# Redesigning a nanobody against ribosomal protein L29

The surface covered by this nanobody was mostly helical, with hydrophobic side chains exposed among polar ones and a charged loop alongside. It belonged to the 50S ribosomal protein L29 from Bacteria candidate phyla.

Target sequence: MADGILSLQELERSRRQHIRELKLIERMTDEQFEIFKKNFSLGVCDPKIRRREAIEVLKSMILTNLSLQRQKETQSG

Starting nanobody: QVQLQESGGGLVEAGGSLRLSCLGSGLASLLVYYGWFRQAPGKEREFVASISLPVGIINYADSVKGRFTISRDNAKNTVYLQMSSLKPEDTAVYYCAGADVLSRQVWGQGTQVTVSS

The two are predicted to dock like this:
């Protein structure tokens, strides 16, 4: 039905990608981030985002992803 | 599915004001970014403003900073762009865009803004 919108597999895959991006961005300089940003998953919607802000948003997205996963696992119970 | 619908475009005289709305429907509560972009004839689409929802980070293009304000009404899943001190060079189709918690993008159909001198 609408189950394909947020599957557990999509949540896991996306969370892994965001964790990888977070680890890369944490190790960058601000100057390196400006180059990286053009290929960063969130940079399309916010091309002015700063490295520190991207870290905050990625952490928030990872936490939200985990919360959604818990909700789906509870429904599957 | 997430759907975005812009409204509030129209014809306005230079120096005037206009408020655009972007209504999110469907699974719009999953959006973590809303952005406004615009495209004038013969030009590439350009960034105007953005707001991140859980964190509240706001950014503007330099060309609109101080004249445009982005804001959000969480209860209505609606994002606004208040445009003031409008110039003929602001004439464009304005698009609302979003990115969800999985970094998937969605775009609205656009609303025409025409600023006459």
């Amino acid at each position: 039905m609408a189950d394909g919108i947020l599957s557990l597999q999509e949540l896991e895959r996306s969370r892994r990608q965001h964790i990888r991006e977070l680890k890369l961005i944490e190790r960058m300089t601000d100057e390196q981030f400006e180059i990286f940003k053009k290929n960063f998953s969130l940079g399309v919607c916010d091309p002015k985002i700063r490295r520190r802000e991207a870290i905050e948003v990625l952490k928030s997205m990872i936490l939200t992803n985990l919360s959604l996963q818990r909700q789906k696992e509870t429904q599957s119970g | 599915q997430v759907q975005l619908q812009e409204s509030g475009g129209g014809l306005v005289e230079a120096g005037g004001s206009l408020r655009l709305s972007c209504l999110g429907s469907g699974l719009a509560s999953l959006l973590v970014y809303y952005g406004w972009f615009r495209q004038a004839p013969g030009k590439e689409r350009e960034f105007v403003a953005s707001i991140s929802l859980p964190v509240g980070i706001i950014n503007y293009a330099d060309s609109v900073k101080g004249r445009f304000t982005i804001s959000r009404d969480n209860a209505k899943n609606t994002v606004y762009l208040q445009m003031s001190s409008l110039k003929p060079e602001d004439t464009a189709v304005y698009y609302c865009a979003g990115a969800d918690v999985l970094s998937r993008q969605v775009w609205g159909q656009g609303t025409q803004v025409t600023v006459s001198s």

All structures and binding effects were computed rather than measured. Numbering is sequential along each chain and follows no antibody scheme.

Initially, the binder's CDR1 and CDR3 loops covered hydrophobic target residues including L6 and M61, while CDR2 and the framework met the target loop from D46 to K48. Each round altered the best design so far, called the baseline.

## Around the binding loops

Round 1 made the change I57→H in CDR2, where isoleucine lay against target E53. It was classified as affinity-neutral in the prediction and was not kept. Histidine preserved that contact and hydrogen-bonded to target E56, but such a bond may only replace one made with water.

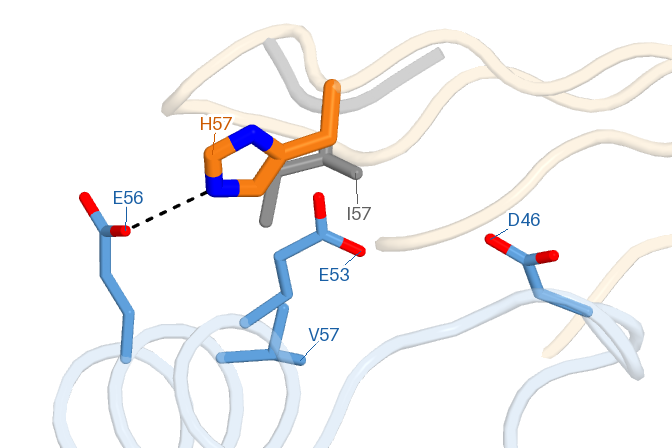
I57→H near target E53 and E56, with the old side chain gray, the new one orange and target residues blue. The close-ups each come from a single predicted structure, whose polar contacts are dashed; the discussion ignores those that don't recur across predictions.

Round 2 introduced G98→R in CDR3, at a glycine that grazed target C45. Predicted affinity turned out far lower. The complex could not be modelled reliably, so contacts gave no explanation, although arginine may simply have lacked room.

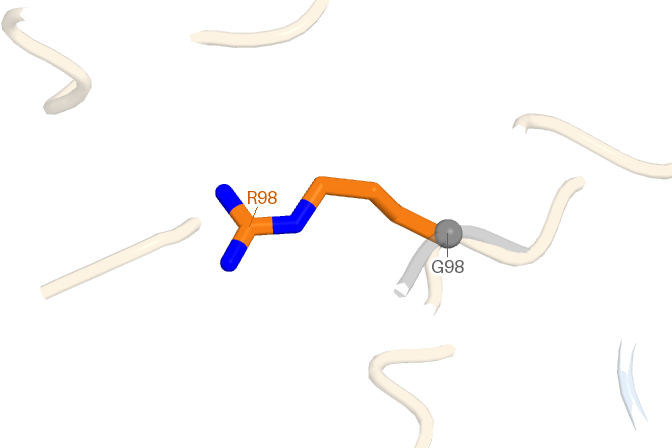
G98→R, with the variant laid onto the earlier design's pose.

Round 3 tried L27→M in CDR1, where leucine rested on target I5. The model rated the interface about as strong as before, and the baseline stood. Methionine reached target A2 as well as I5, but contact with a possibly mobile chain end seemed to be worth little.

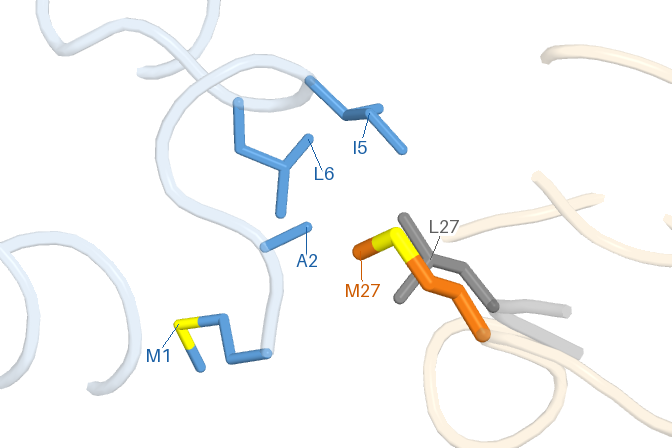
L27→M beside target M1, A2, I5 and L6.

Round 4 made Q105→D in CDR3, replacing a glutamine that leaned on target V44. The model suggested that affinity stayed about where it was, and glutamine was retained. The shorter aspartate only brushed target V44 and C45, implying that close packing here was dispensable.

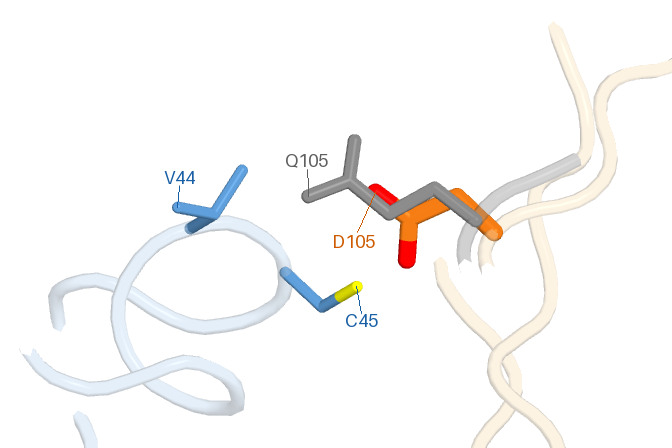
Q105→D beside target V44 and C45.

Round 5 placed P54→H in CDR2, where proline lightly touched target S60. The prediction classed it as affinity-enhancing, and it entered the baseline. Histidine made only glancing contact with target S60 and T64, too little to explain the gain; removing proline may have relaxed the loop.

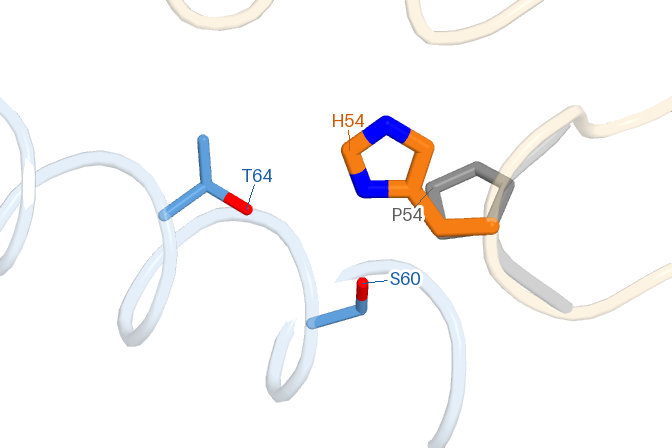
P54→H near target S60 and T64.

## The charged patch and the hydrophobic face

Round 6 combined G26→P in CDR1 with N59→R in CDR2. The glycine had no lasting target contact, whereas the asparagine hydrogen-bonded to target D46 and E53 and lay against K48. Computed affinity fell sharply. Proline stayed clear of the target, and arginine formed salt bridges with both acids, but target K48 lost its salt bridge to binder D62 and its packing with binder F47. That disruption may have outweighed the new pairings, though proline could also have distorted CDR1.

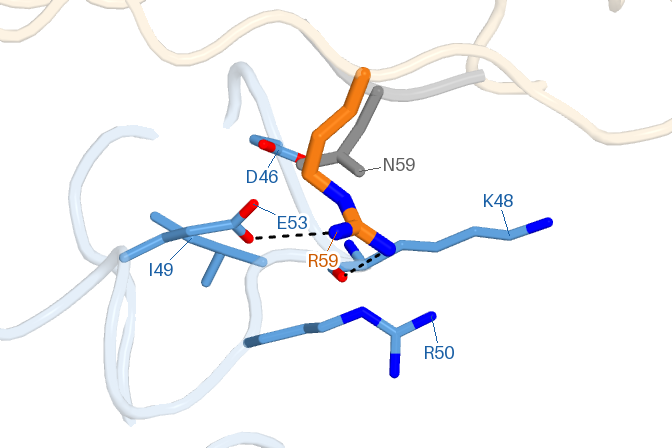
N59→R among target D46, K48, I49 and E53.

Round 7 tested L30→Q in CDR1, where leucine spanned target L6 and L68. According to the model, the interface weakened. Glutamine kept only the contact with target L6, and its polar amide was probably a poor partner for the leucines.

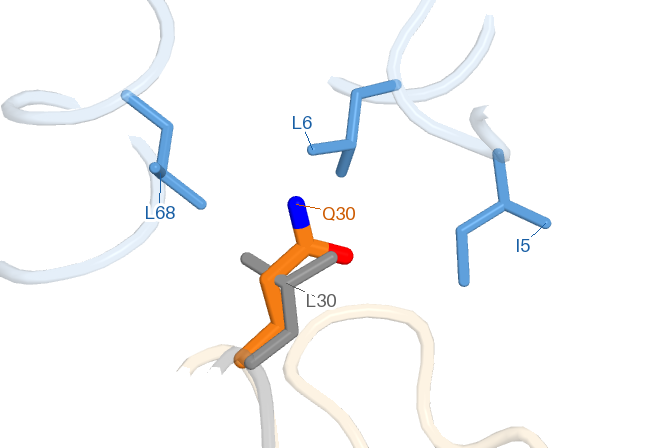
L30→Q near target I5, L6 and L68.

Round 8 made D100→H in CDR3, at an aspartate that scarcely reached target M61. The model put affinity far lower than before. Histidine touched the same residue just as faintly, leaving the loss unexplained by contacts. Aspartate may have helped to shape the loop.

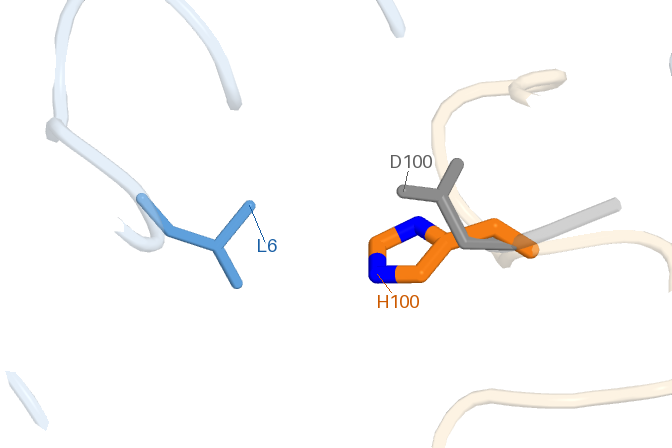
D100→H with target L6.

Round 9 paired V32→L in CDR1 with V101→W in CDR3. Both valines contacted target M61, and the second also met target T64. The pair was predicted to be strongly affinity-reducing. No dependable bound arrangement emerged. Enlarging both side chains may have crowded the helix, but neither change could be blamed alone.

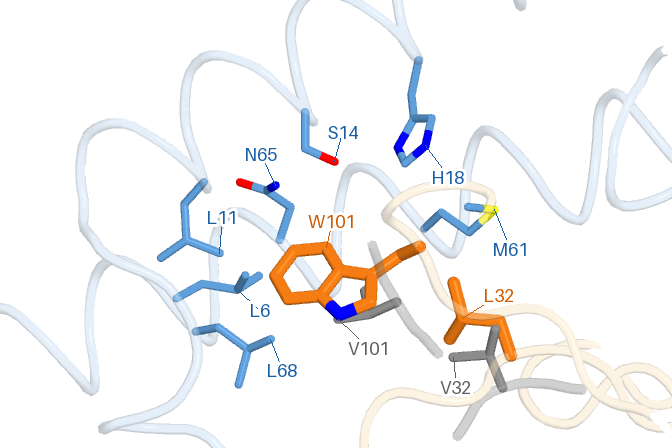
V101→W and V32→L amid target residues including L11, M61, N65 and L68.

Round 10 returned to the CDR2 isoleucine lying against target E53, with I57→R. Predicted affinity came out lower. Arginine formed a salt bridge with that glutamate, while binder N59 lost its packing against target D46. Since histidine had been tolerated, the trouble was perhaps arginine's length or charge rather than polarity itself.

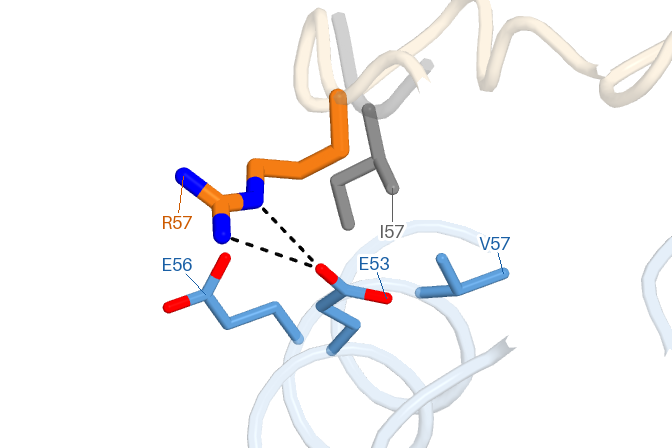
I57→R beside target E53, E56 and V57.

Round 11 brought A99→S and V101→I into CDR3. The alanine skimmed target C45, and the valine sat against target M61 and T64. The modelled interface strengthened, and both changes joined the baseline. Serine lightly touched target L42 and C45, while isoleucine kept valine's contacts and added target L68. A modest extension of hydrophobic packing was a plausible cause, although the changes were never tested separately.

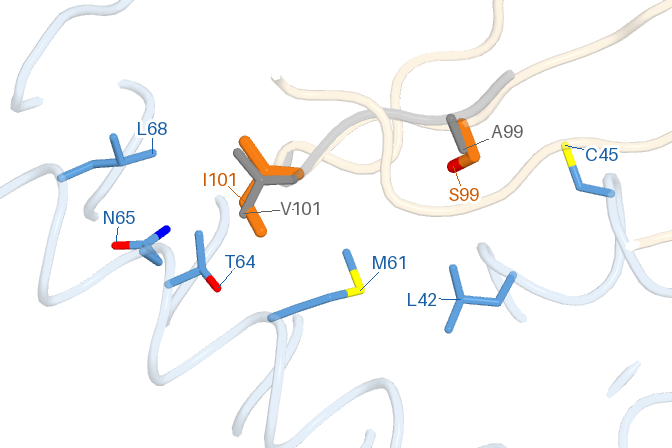
V101→I and A99→S with target L42, C45, M61, T64 and L68.

## The flank of CDR3 and the surroundings of target D46

Round 12 made S103→Q in CDR3, where serine hydrogen-bonded to target H18 and S41. The model suggested much lower affinity. Glutamine bonded to target H18 and E21 and merely rested against S41, while binder L102 lost contact with target S14. The longer side chain probably displaced this stretch of the loop.

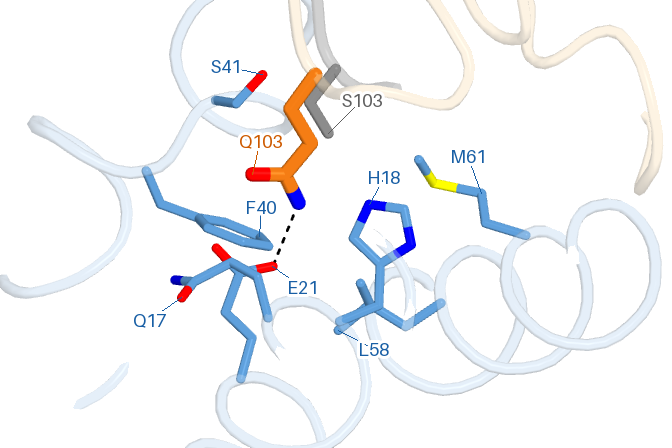
S103→Q near target H18, E21 and S41.

Round 13 combined Y33→T in CDR1 with S50→T in CDR2. Both original residues hydrogen-bonded to target D46, and the tyrosine also covered target C45, I49 and V57. The pair was classified as neutral for predicted affinity and was not carried forward. Binder T33 had no persistent target contact, and T50 touched target D46 without a hydrogen bond. The contacts did not explain why these losses cost so little.

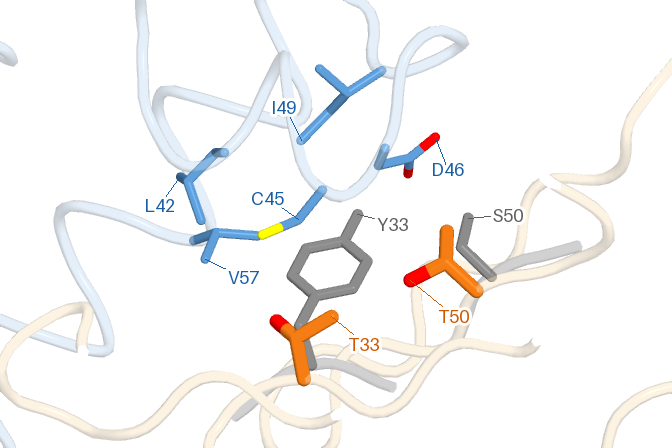
Y33→T and S50→T near target C45, D46, I49 and V57.

Round 14 tried Q105→Y at the CDR3 glutamine resting on target V44. Computed affinity was essentially unchanged, so the baseline stayed. Tyrosine made the same contact. Together with the aspartate result, this suggested a position fairly indifferent to size and charge.

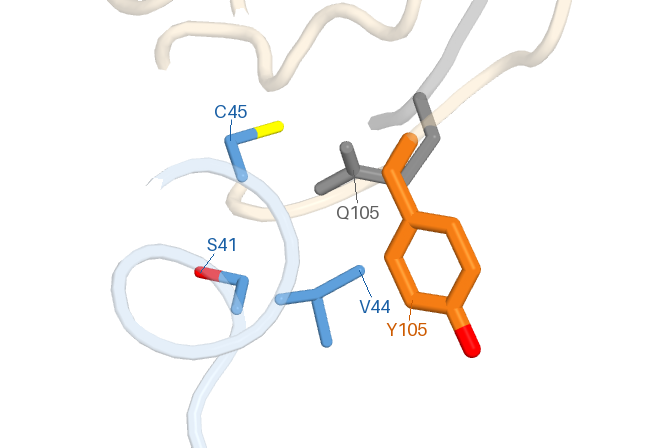
Q105→Y beside target S41, V44 and C45.

Round 15 introduced R104→F in CDR3, where arginine made slight contact with target E10. The model indicated a greatly weakened interface. Phenylalanine found no stable partner, binder L102 lost target L6, and binder V55 lost target E56 and V57. Arginine may have supported the loop's conformation or supplied a useful positive charge near the glutamate.

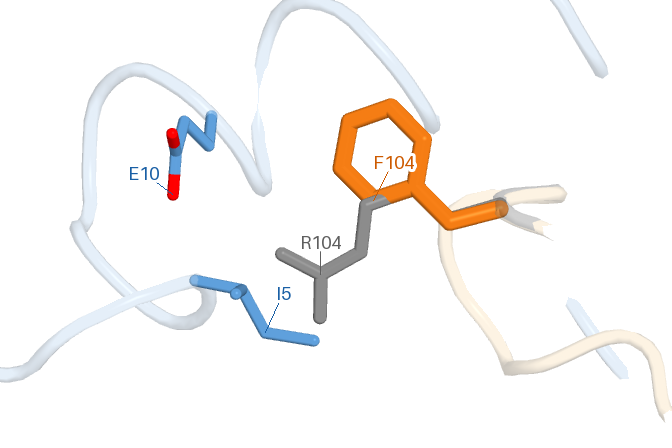
R104→F near target I5 and E10.

Round 16 made S52→W in CDR2, at a serine with no sustained target contact. The model suggested higher affinity than before, and the variant became the baseline. Tryptophan lay against target L42, C45, D46, I49 and V57 and hydrogen-bonded to D46. Binder Y33 gave up target D46 and V57 and bonded to the backbone of target C45. The indole probably suited this site because it could cover hydrophobic surface while offering its NH to the acid.

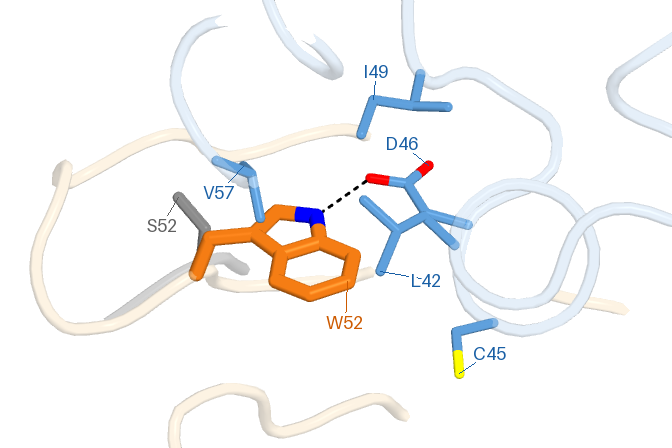
S52→W among target L42, C45, D46, I49 and V57.

Round 17 joined L30→W in CDR1 to S50→R in CDR2. The leucine contacted target L6, and the serine hydrogen-bonded to target D46. The prediction classed the pair as strongly affinity-reducing. Tryptophan reached target L6 and L68, and arginine formed salt bridges with target D46 and E53, but binder F47 and N59 lost their hold on D46. Arginine may have disrupted that network, although harm from the tryptophan could not be excluded.

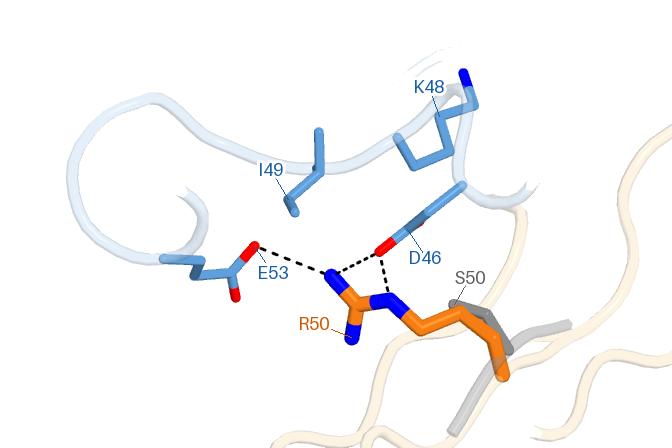
S50→R among target D46, K48, I49 and E53.

## The assembled interface

The best design was the baseline from round 16, carrying S52→W, P54→H, A99→S and V101→I. Its predicted binding was far better than that of the starting nanobody, and its interface was modelled with confidence.

Final nanobody: QVQLQESGGGLVEAGGSLRLSCLGSGLASLLVYYGWFRQAPGKEREFVASIWLHVGIINYADSVKGRFTISRDNAKNTVYLQMSSLKPEDTAVYYCAGSDILSRQVWGQGTQVTVSS

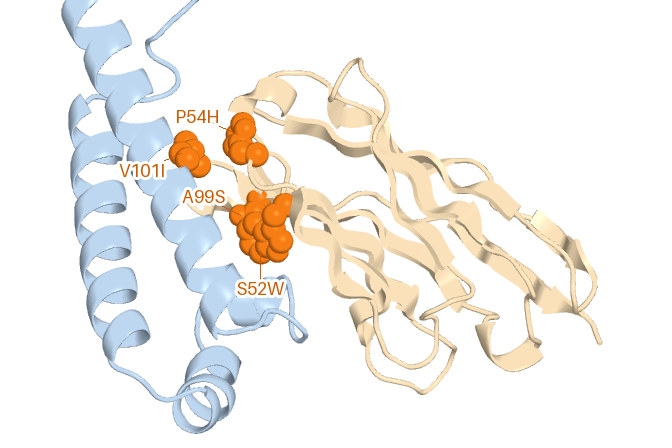
The final complex, with the target pale blue, the binder pale orange and side chains that differ from the start as orange spheres.

The predictions favored a binder with a large aromatic residue, W52, covering the hydrophobic surface beside target D46 while hydrogen-bonding to the acid. Neutral donors at binder S50 and N59 completed that site, although the serine's bond was dispensable in one paired change. Binder F47 and D62 held target K48. Across target L6, L11 and M61, the favored binder residues were moderately sized and aliphatic: L30, V32, I101 and L102. A small polar residue suited binder position 103, facing target H18.

The predictions also preferred binder H54, G98, D100 and R104 to the alternatives examined, despite their slight contacts, whereas positions 27 and 105 were tolerant. They argued against glutamine at 30 or 103 and against adding bulk at 32 and 101 together. They also gave no support to meeting the acidic patch with arginine: every variant carrying it at binder position 50, 57 or 59, alone or with another change, gained salt bridging there yet lost predicted affinity.